# Shaping a nanobody against a PTS sugar transporter subunit IIB

The surface that this nanobody covered in its models was a patch of helices and neighbouring loops on subunit IIB of a PTS sugar transporter from Erysipelotrichia. Like many protein surfaces, it mixed nonpolar side chains with polar and charged ones. All structures and binding effects described here were computed, not measured.

Target sequence: MISVIRIDDRLLHGQVALLWTQTYSIHTVVIVNDKVVNDEFLKMTLGLAKPIGVELKIISVADGIAYMREQIETTRRVMVIINNLLDAKRIFDELDLPSLNFGNLRERADSARYAPAISLTSEDIEICKYLLDKGVELEIRRTPDESKTLIKKLLNK

Starting nanobody (VHH, 122 residues): QVQLQESGGGLVQAGGSLRLSCAVSGSNLDFDLMGWYRQAPGKQREFVASILDDGVALYRDSVKGRFTISRDNAKNTVYLQMNSLKPEDTAVYYCNALYFTVTGDKLADQYWGQGTQVTVSS

A model of the two together, with the target as the first chain:
Amino acid sequence: MISVIRIDDRLLHGQVALLWTQTYSIHTVVIVNDKVVNDEFLKMTLGLAKPIGVELKIISVADGIAYMREQIETTRRVMVIINNLLDAKRIFDELDLPSLNFGNLRERADSARYAPAISLTSEDIEICKYLLDKGVELEIRRTPDESKTLIKKLLNK
Amino acid sequence: QVQLQESGGGLVQAGGSLRLSCAVSGSNLDFDLMGWYRQAPGKQREFVASILDDGVALYRDSVKGRFTISRDNAKNTVYLQMNSLKPEDTAVYYCNALYFTVTGDKLADQYWGQGTQVTVSS
Repeated sequence: MISVIRIDDRLLHGQVALLWTQTYSIHTVVIVNDKVVNDEFLKMTLGLAKPIGVELKIISVADGIAYMREQIETTRRVMVIINNLLDAKRIFDELDLPSLNFGNLRERADSARYAPAISLTSEDIEICKYLLDKGVELEIRRTPDESKTLIKKLLNK
Repeated sequence: QVQLQESGGGLVQAGGSLRLSCAVSGSNLDFDLMGWYRQAPGKQREFVASILDDGVALYRDSVKGRFTISRDNAKNTVYLQMNSLKPEDTAVYYCNALYFTVTGDKLADQYWGQGTQVTVSS
């Protein structure tokens, strides 16, 4: 089952990874990214942040969609991590998933801050509107125990 | 304009100690990962130690228990305390700093120092 899909521009790091994997009893973390799969140095670097007792997969977006489709009906608890909204759109175009967590998305050129850890570009906002129109929940939590802040409410203001 | 400056290398007898430092200038970025790599003549560059911004440290197996990595985020500086040095530790040691990004064509901004020589005599 796909327990959570999270946007985090640090991908997998430290205490945040530990909290999420423990709270959701995650068996497998899947980092889905077309650039990381071809970077052996960066794959090793991300492996350093893996929580003990959790399997880590680092795969392309296309292979990630195929893997997620297989895991939807299994009992394996899967956490998916992506680092951008364009890849989120690719995933949600192919899979009927109910929710996307916004964990961290730092300031970039032409971005505006919508929450303490979330900055969005104009392109990001268009993708958010697209996903909201599909009925996807877009929620902000850094840690799993905090209250959700809904992107829908931030964009309607 | 980001520059990494290593210091603390040198010649030491086997069993001795050295402390490497690496200071970052030209940036106020909170680097996600800082670390040390080494390269002996005729060999590939290999991982030695790294430390995340939250203090989680990881080591190559051959240096565990002998080397300690630490960082001072306020100074953008990483340290490598090397104890019980062996001739096999002889190499050029390179500092590395990494900042993950979602902008442009890059997955991450990665910076390397020019290296500092560590020579361990038998």

Residues are numbered sequentially along each chain, not by an antibody convention, and CDR1 to CDR3 are the nanobody's variable loops. A script chose the changes, and each trial was compared with the parent sequence, the best design up to that point. The starting nanobody could not be placed on the target with confidence.

## Trial 1: Lys106 to Ile

Changing Lys106 to Ile in CDR3 compromised predicted affinity. A flexible, positive side chain became a branched, nonpolar one, but neither version had a reliable binding position, so no contact could explain the decline. The parent sequence was kept.

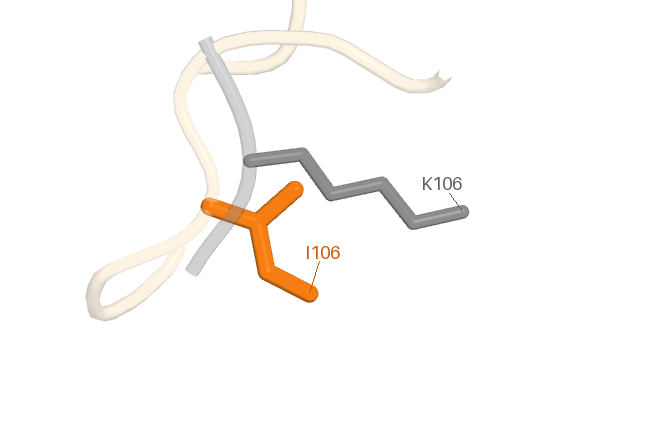
Lys106 to Ile, with the old side chain gray and the new one orange; target residues, blue in these close-ups, are too distant to appear here. These views use one predicted model apiece and draw its polar contacts as dashes; the text goes by what most predictions agree on, which may be fewer bonds.

## Trial 2: Tyr99 to Glu and Asp105 to Gly

Predicted affinity fell after Tyr99 to Glu and Asp105 to Gly, both in CDR3. The first replaced an aromatic ring with an acid, and the second removed an acid and allowed more backbone freedom. The complex remained uncertain, neither change could be singled out, and both were dropped.

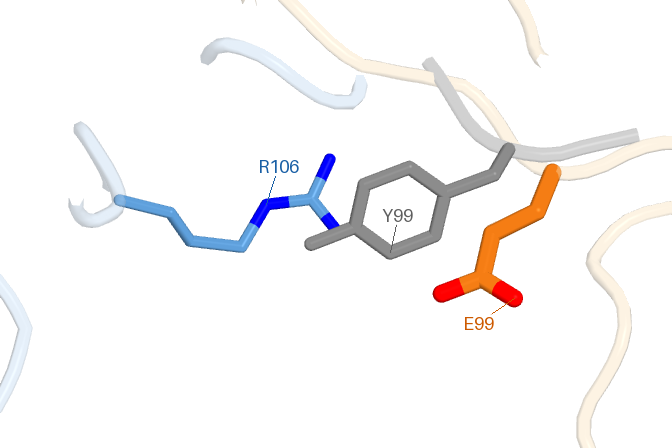
Tyr99 to Glu, shown with target Arg106.

## Trial 3: Phe100 to His

Phe100 to His, also in CDR3, made for a worse predicted binder. Histidine retained a ring, though a smaller and more polar one. With the nanobody's placement still unresolved, the cause was unclear, and Phe100 stayed.

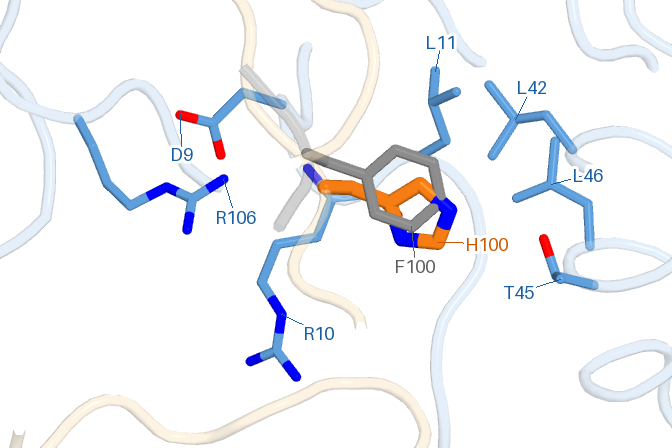
Phe100 to His among target Asp9, Arg10, Leu11, Leu42, Thr45, Leu46 and Arg106.

## Trial 4: Leu58 to Ile and Thr103 to Ser

Leu58 to Ile in CDR2, together with Thr103 to Ser in CDR3, greatly improved predicted affinity. The nanobody now took up a well-defined position, with Ile58 resting against target Leu48 and Ser103 just grazing target Arg108.

Both changes were chemically small: one moved a side-chain branch toward the backbone, and the other removed a methyl group. Isoleucine against leucine was a plausible hydrophobic match, but neither change was tried alone, so the gain belonged to the pair. Both entered the parent sequence.

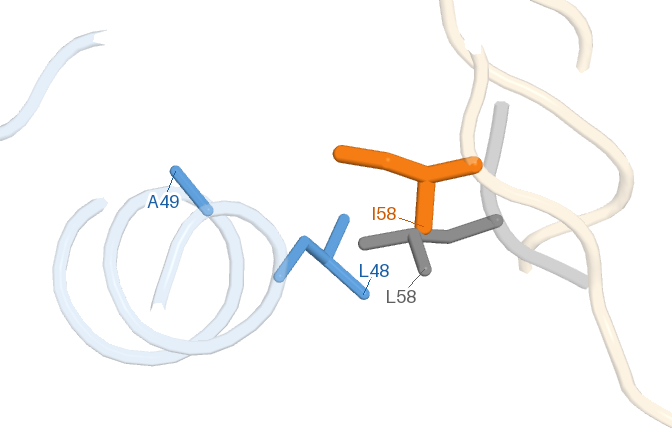
Leu58 to Ile beside target Leu48 and Ala49.

## Trial 5: Gln110 to Thr

Modelled affinity rose after Gln110 to Thr in CDR3. Both side chains lay against target Phe41, and the shorter threonine, with its methyl group, may have suited that ring better than a flexible amide. Elsewhere, binder Leu33 lost contact with target Thr45 and binder Phe100 with target Leu42, so the contacts alone did not account for the gain. Thr110 was carried forward.

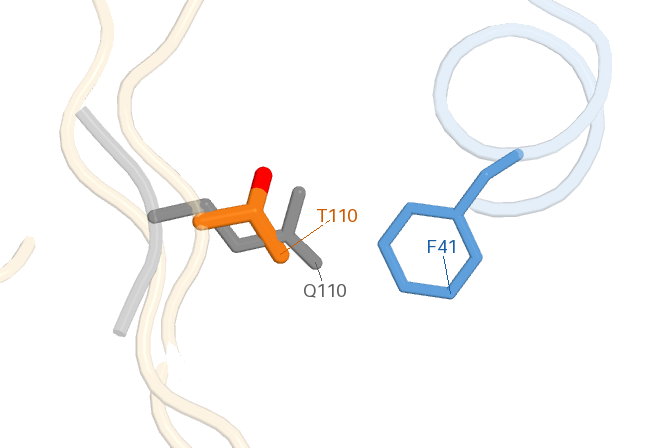
Gln110 to Thr next to target Phe41.

## Trial 6: Thr101 to Phe

Thr101 to Phe in CDR3 gave a weaker predicted binder. The large ring only brushed target Asn83, just as threonine had. Binder Phe100 regained target Leu42, but binder Val102 lost its packing against target Asn83. The added bulk may have disturbed the loop without finding a nonpolar partner of its own. Thr101 was retained.

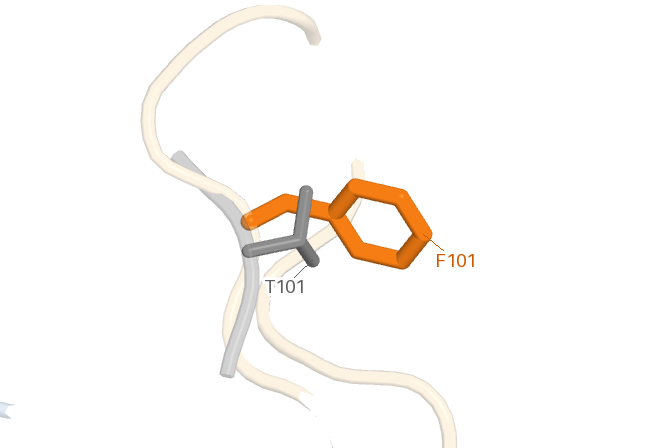
Thr101 to Phe, with no target residue near enough to be drawn.

## Trial 7: Asp105 to Glu and Lys106 to Tyr

Asp105 to Glu and Lys106 to Tyr, neighbours in CDR3, severely compromised predicted affinity. Both original residues had lightly touched target Lys35. Glu105 still did, whereas Tyr106 had no consistent partner. Again binder Phe100 gained target Leu42 while binder Val102 lost target Asn83.

Such modest shifts did not explain so large a drop, although the loop's shape may have depended on these residues. The pair was discarded.

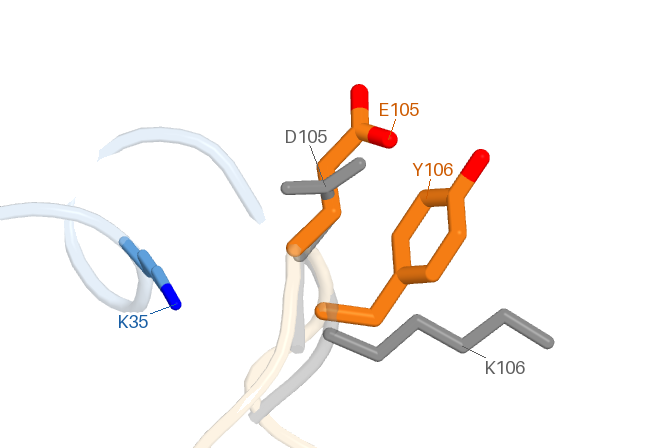
Lys106 to Tyr and Asp105 to Glu near target Lys35.

## Trial 8: Tyr99 to Trp

Expected affinity was reduced after Tyr99 to Trp in CDR3. Tyrosine had lain against target Arg106, a favorable kind of pairing between an aromatic ring and a positive side chain, but tryptophan hardly reached it. Binder Asp53 also lost its hydrogen bond to target His13, although binder Leu33 recovered target Thr45. The larger ring apparently fitted less well, and Tyr99 stayed.

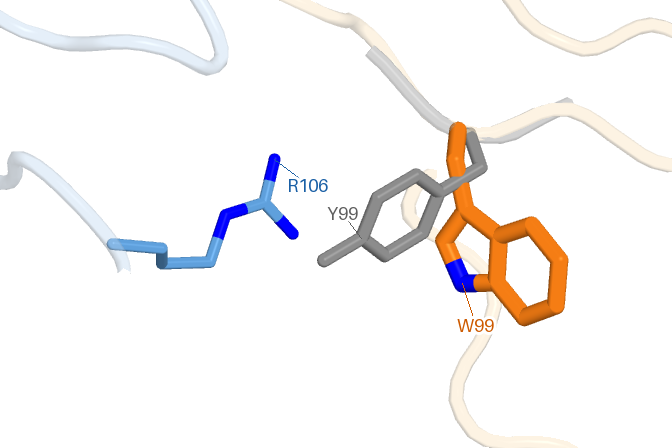
Tyr99 to Trp beside target Arg106.

## Trial 9: Val102 to Ile and Ala108 to Trp

Val102 to Ile with Ala108 to Trp, both in CDR3, made for a far worse predicted binder. In the parent sequence, Val102 had nestled among target Asp9, Asn83 and Arg108, and Ala108 had met target Leu42. With both enlarged, the nanobody no longer had a dependable position on the target. Crowding was a likely cause, though it could not be assigned to either site. Neither change was kept.

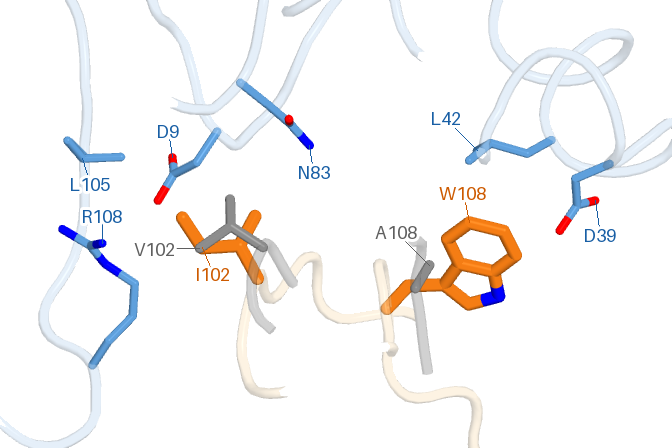
Val102 to Ile and Ala108 to Trp, with target Asp9, Asp39, Leu42, Asn83, Leu105 and Arg108.

## Trial 10: Asp54 to Glu

Asp54 to Glu in CDR2 compromised computed affinity. Aspartate had made only light contact with target His13 and Gln15. The longer glutamate formed a hydrogen bond to His13, but binder Asp53 lost its own bond to that residue. The new bond thus seemed to displace an existing one rather than add to it. Asp54 was retained.

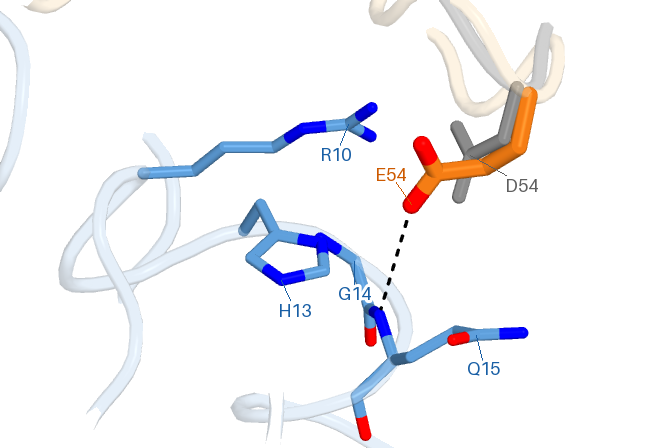
Asp54 to Glu near target Arg10, His13, Gly14 and Gln15.

## Trial 11: Leu107 to Phe

Predicted affinity declined after Leu107 to Phe in CDR3. Leucine had fitted against target Val36 and Leu42, and phenylalanine kept these contacts while also reaching target Leu11 and Asn33. However, binder Asp32 lost its packing against target Arg10, and binder Val102 against target Asp9. The ring may have won its local contacts by pushing other parts of the nanobody out of position. Leu107 stayed.

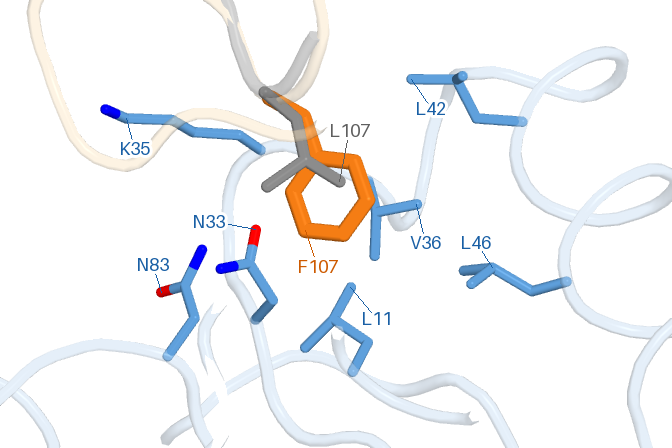
Leu107 to Phe among target Leu11, Asn33, Lys35, Val36, Leu42, Leu46 and Asn83.

## Trial 12: Leu52 to Ile and Leu98 to Thr

Leu52 to Ile in CDR2, combined with Leu98 to Thr in CDR3, produced a much poorer predicted binder. Leu52 had rested on target His13, and Leu98 on target Phe41 and Leu42. After the changes, the complex could not be modelled reliably. Altered branching at position 52, or a smaller and more polar residue against the nonpolar patch at 98, could have been responsible. Both were rejected.

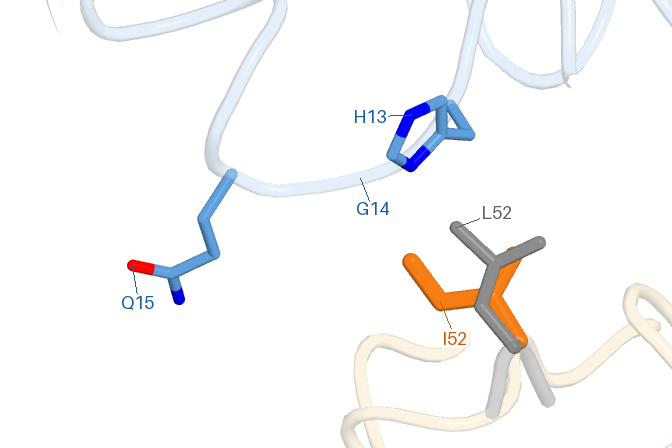
Leu52 to Ile beside target His13, Gly14 and Gln15.

## Trial 13: Leu52 to Met

Leu52 to Met in CDR2 improved predicted affinity. Methionine preserved the contact with target His13. Binder Val56 now met target Gly14, and binder Phe100 made contact with target Leu42 as binder Ala108 lost it. An unbranched, flexible side chain may have adapted better to the histidine ring and let CDR2 settle closer. Met52 joined the parent sequence.

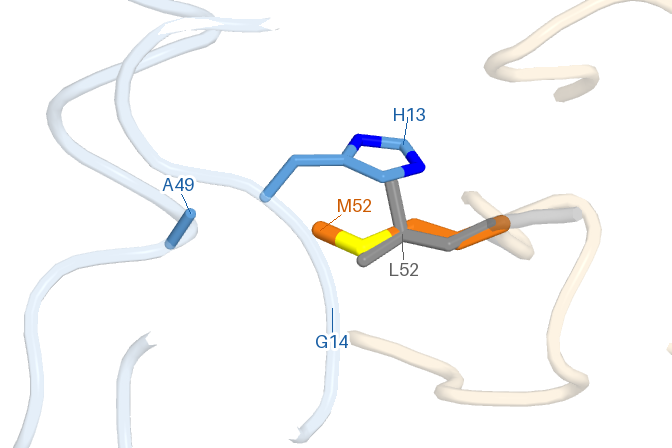
Leu52 to Met with target His13, Gly14 and Ala49.

## Trial 14: Leu98 to Ile

Modelled affinity was essentially unchanged after Leu98 to Ile in CDR3. In this parent sequence, leucine only skimmed target Phe41 and Leu42, whereas isoleucine sat firmly against target Phe41 and Thr45. Binder Ala108 regained target Leu42, but binder Phe100 lost it and binder Val102 lost target Asn83. These gains and losses appeared to cancel, and Leu98 was kept.

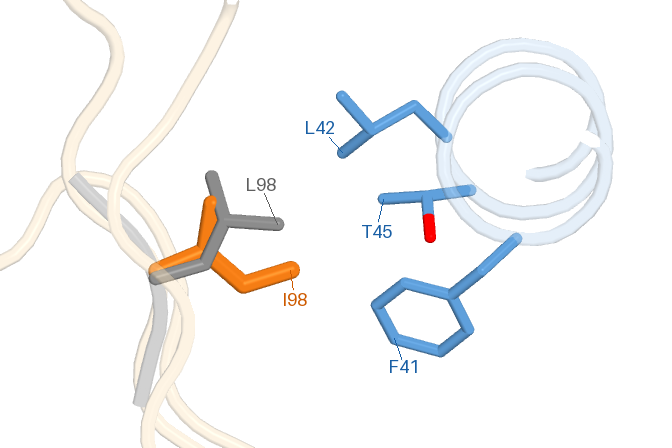
Leu98 to Ile facing target Phe41, Leu42 and Thr45.

## Trial 15: Asp54 to Thr

Asp54 to Thr in CDR2 made for a far weaker predicted binder. In the Met52 parent sequence, aspartate formed a hydrogen bond to the backbone of target Gln15. Threonine lost this bond and merely grazed target His13, while binder Val56 came away from target Gly14 and Gln15. Together with the glutamate result, this suggested that the site needed both aspartate's carboxylate and its short reach. Asp54 stayed.

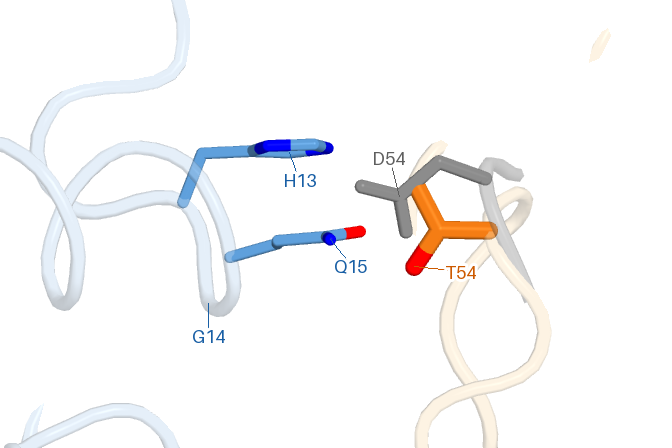
Asp54 to Thr near target His13, Gly14 and Gln15.

## Trial 16: Asp32 to Thr and Val102 to Ala

Asp32 to Thr in CDR1, with Val102 to Ala in CDR3, severely compromised predicted affinity. Asp32 had formed salt bridges with target Arg10 and Arg106; neutral threonine still touched Arg10 but could form neither bridge. Val102 had fitted among target Asp9, Asn83 and Arg108, whereas alanine kept only a faint contact with Arg108.

Binder Leu33 and Leu98 gained target Thr45, and binder Phe100 exchanged target Leu46 for Leu11, evidently without compensating. Lost charge pairing and lost packing could each have contributed. Both changes were dropped.

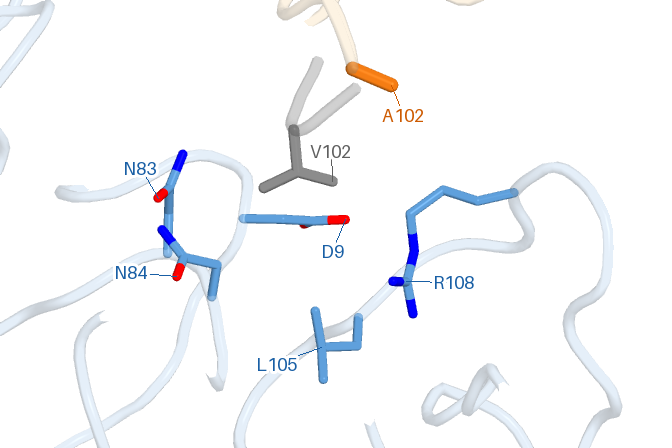
Val102 to Ala among target Asp9, Asn83, Asn84, Leu105 and Arg108.

## The final design

The best design was that of trial 13, carrying Leu52 to Met, Leu58 to Ile, Thr103 to Ser and Gln110 to Thr. Its interface was modelled with confidence, and its predicted binding was far better than that of the starting nanobody.

Final sequence: QVQLQESGGGLVQAGGSLRLSCAVSGSNLDFDLMGWYRQAPGKQREFVASIMDDGVAIYRDSVKGRFTISRDNAKNTVYLQMNSLKPEDTAVYYCNALYFTVSGDKLADTYWGQGTQVTVSS

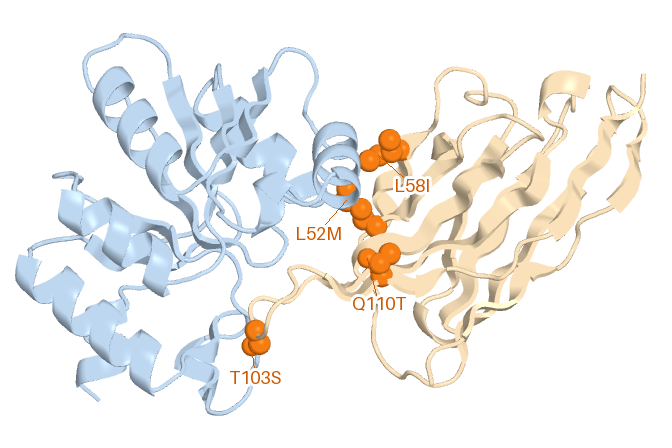
The whole final complex, with the target pale blue, the binder pale orange and the side chains that differ from the start as orange spheres.

## What the target wanted from a binder

On the target's loops, the predictions favored short acids and well-fitted packing. Binder Asp32 paired with target Arg10 and Arg106, Asp53 with Arg10 and His13, and Asp54 with the Gln15 backbone. They also favored flexible Met52 against target His13 and Tyr99 against target Arg106. Binder Val56 covered target Gly14 and Gln15, and Val102 sat among target Asp9, Asn83 and Arg108.

On the helices, the models favored nonpolar cover: binder Ile58 on target Leu48 and Ala49, Phe100 on Leu42 and Leu46, and Leu107 on Lys35, Val36 and Leu42. Near target Phe41, threonine was preferred to glutamine at binder position 110, and position 98 accepted leucine or isoleucine. Framework Tyr37, Phe47 and Trp112 added aromatic contacts with target Phe41, Met44 and Leu48, although these were never varied. Backbone hydrogen bonds joined binder Phe100 to target Arg106 and binder Gly104 to target Lys35.

The predictions argued against larger aromatics at binder positions 99, 101 and 107, and against lengthening or neutralizing Asp54. Changes at 32, 102, 105 and 108 also fared badly, but only in pairs, so their separate costs remained unknown. Overall, the models favored modest adjustments of shape over new contacts gained at the expense of existing ones.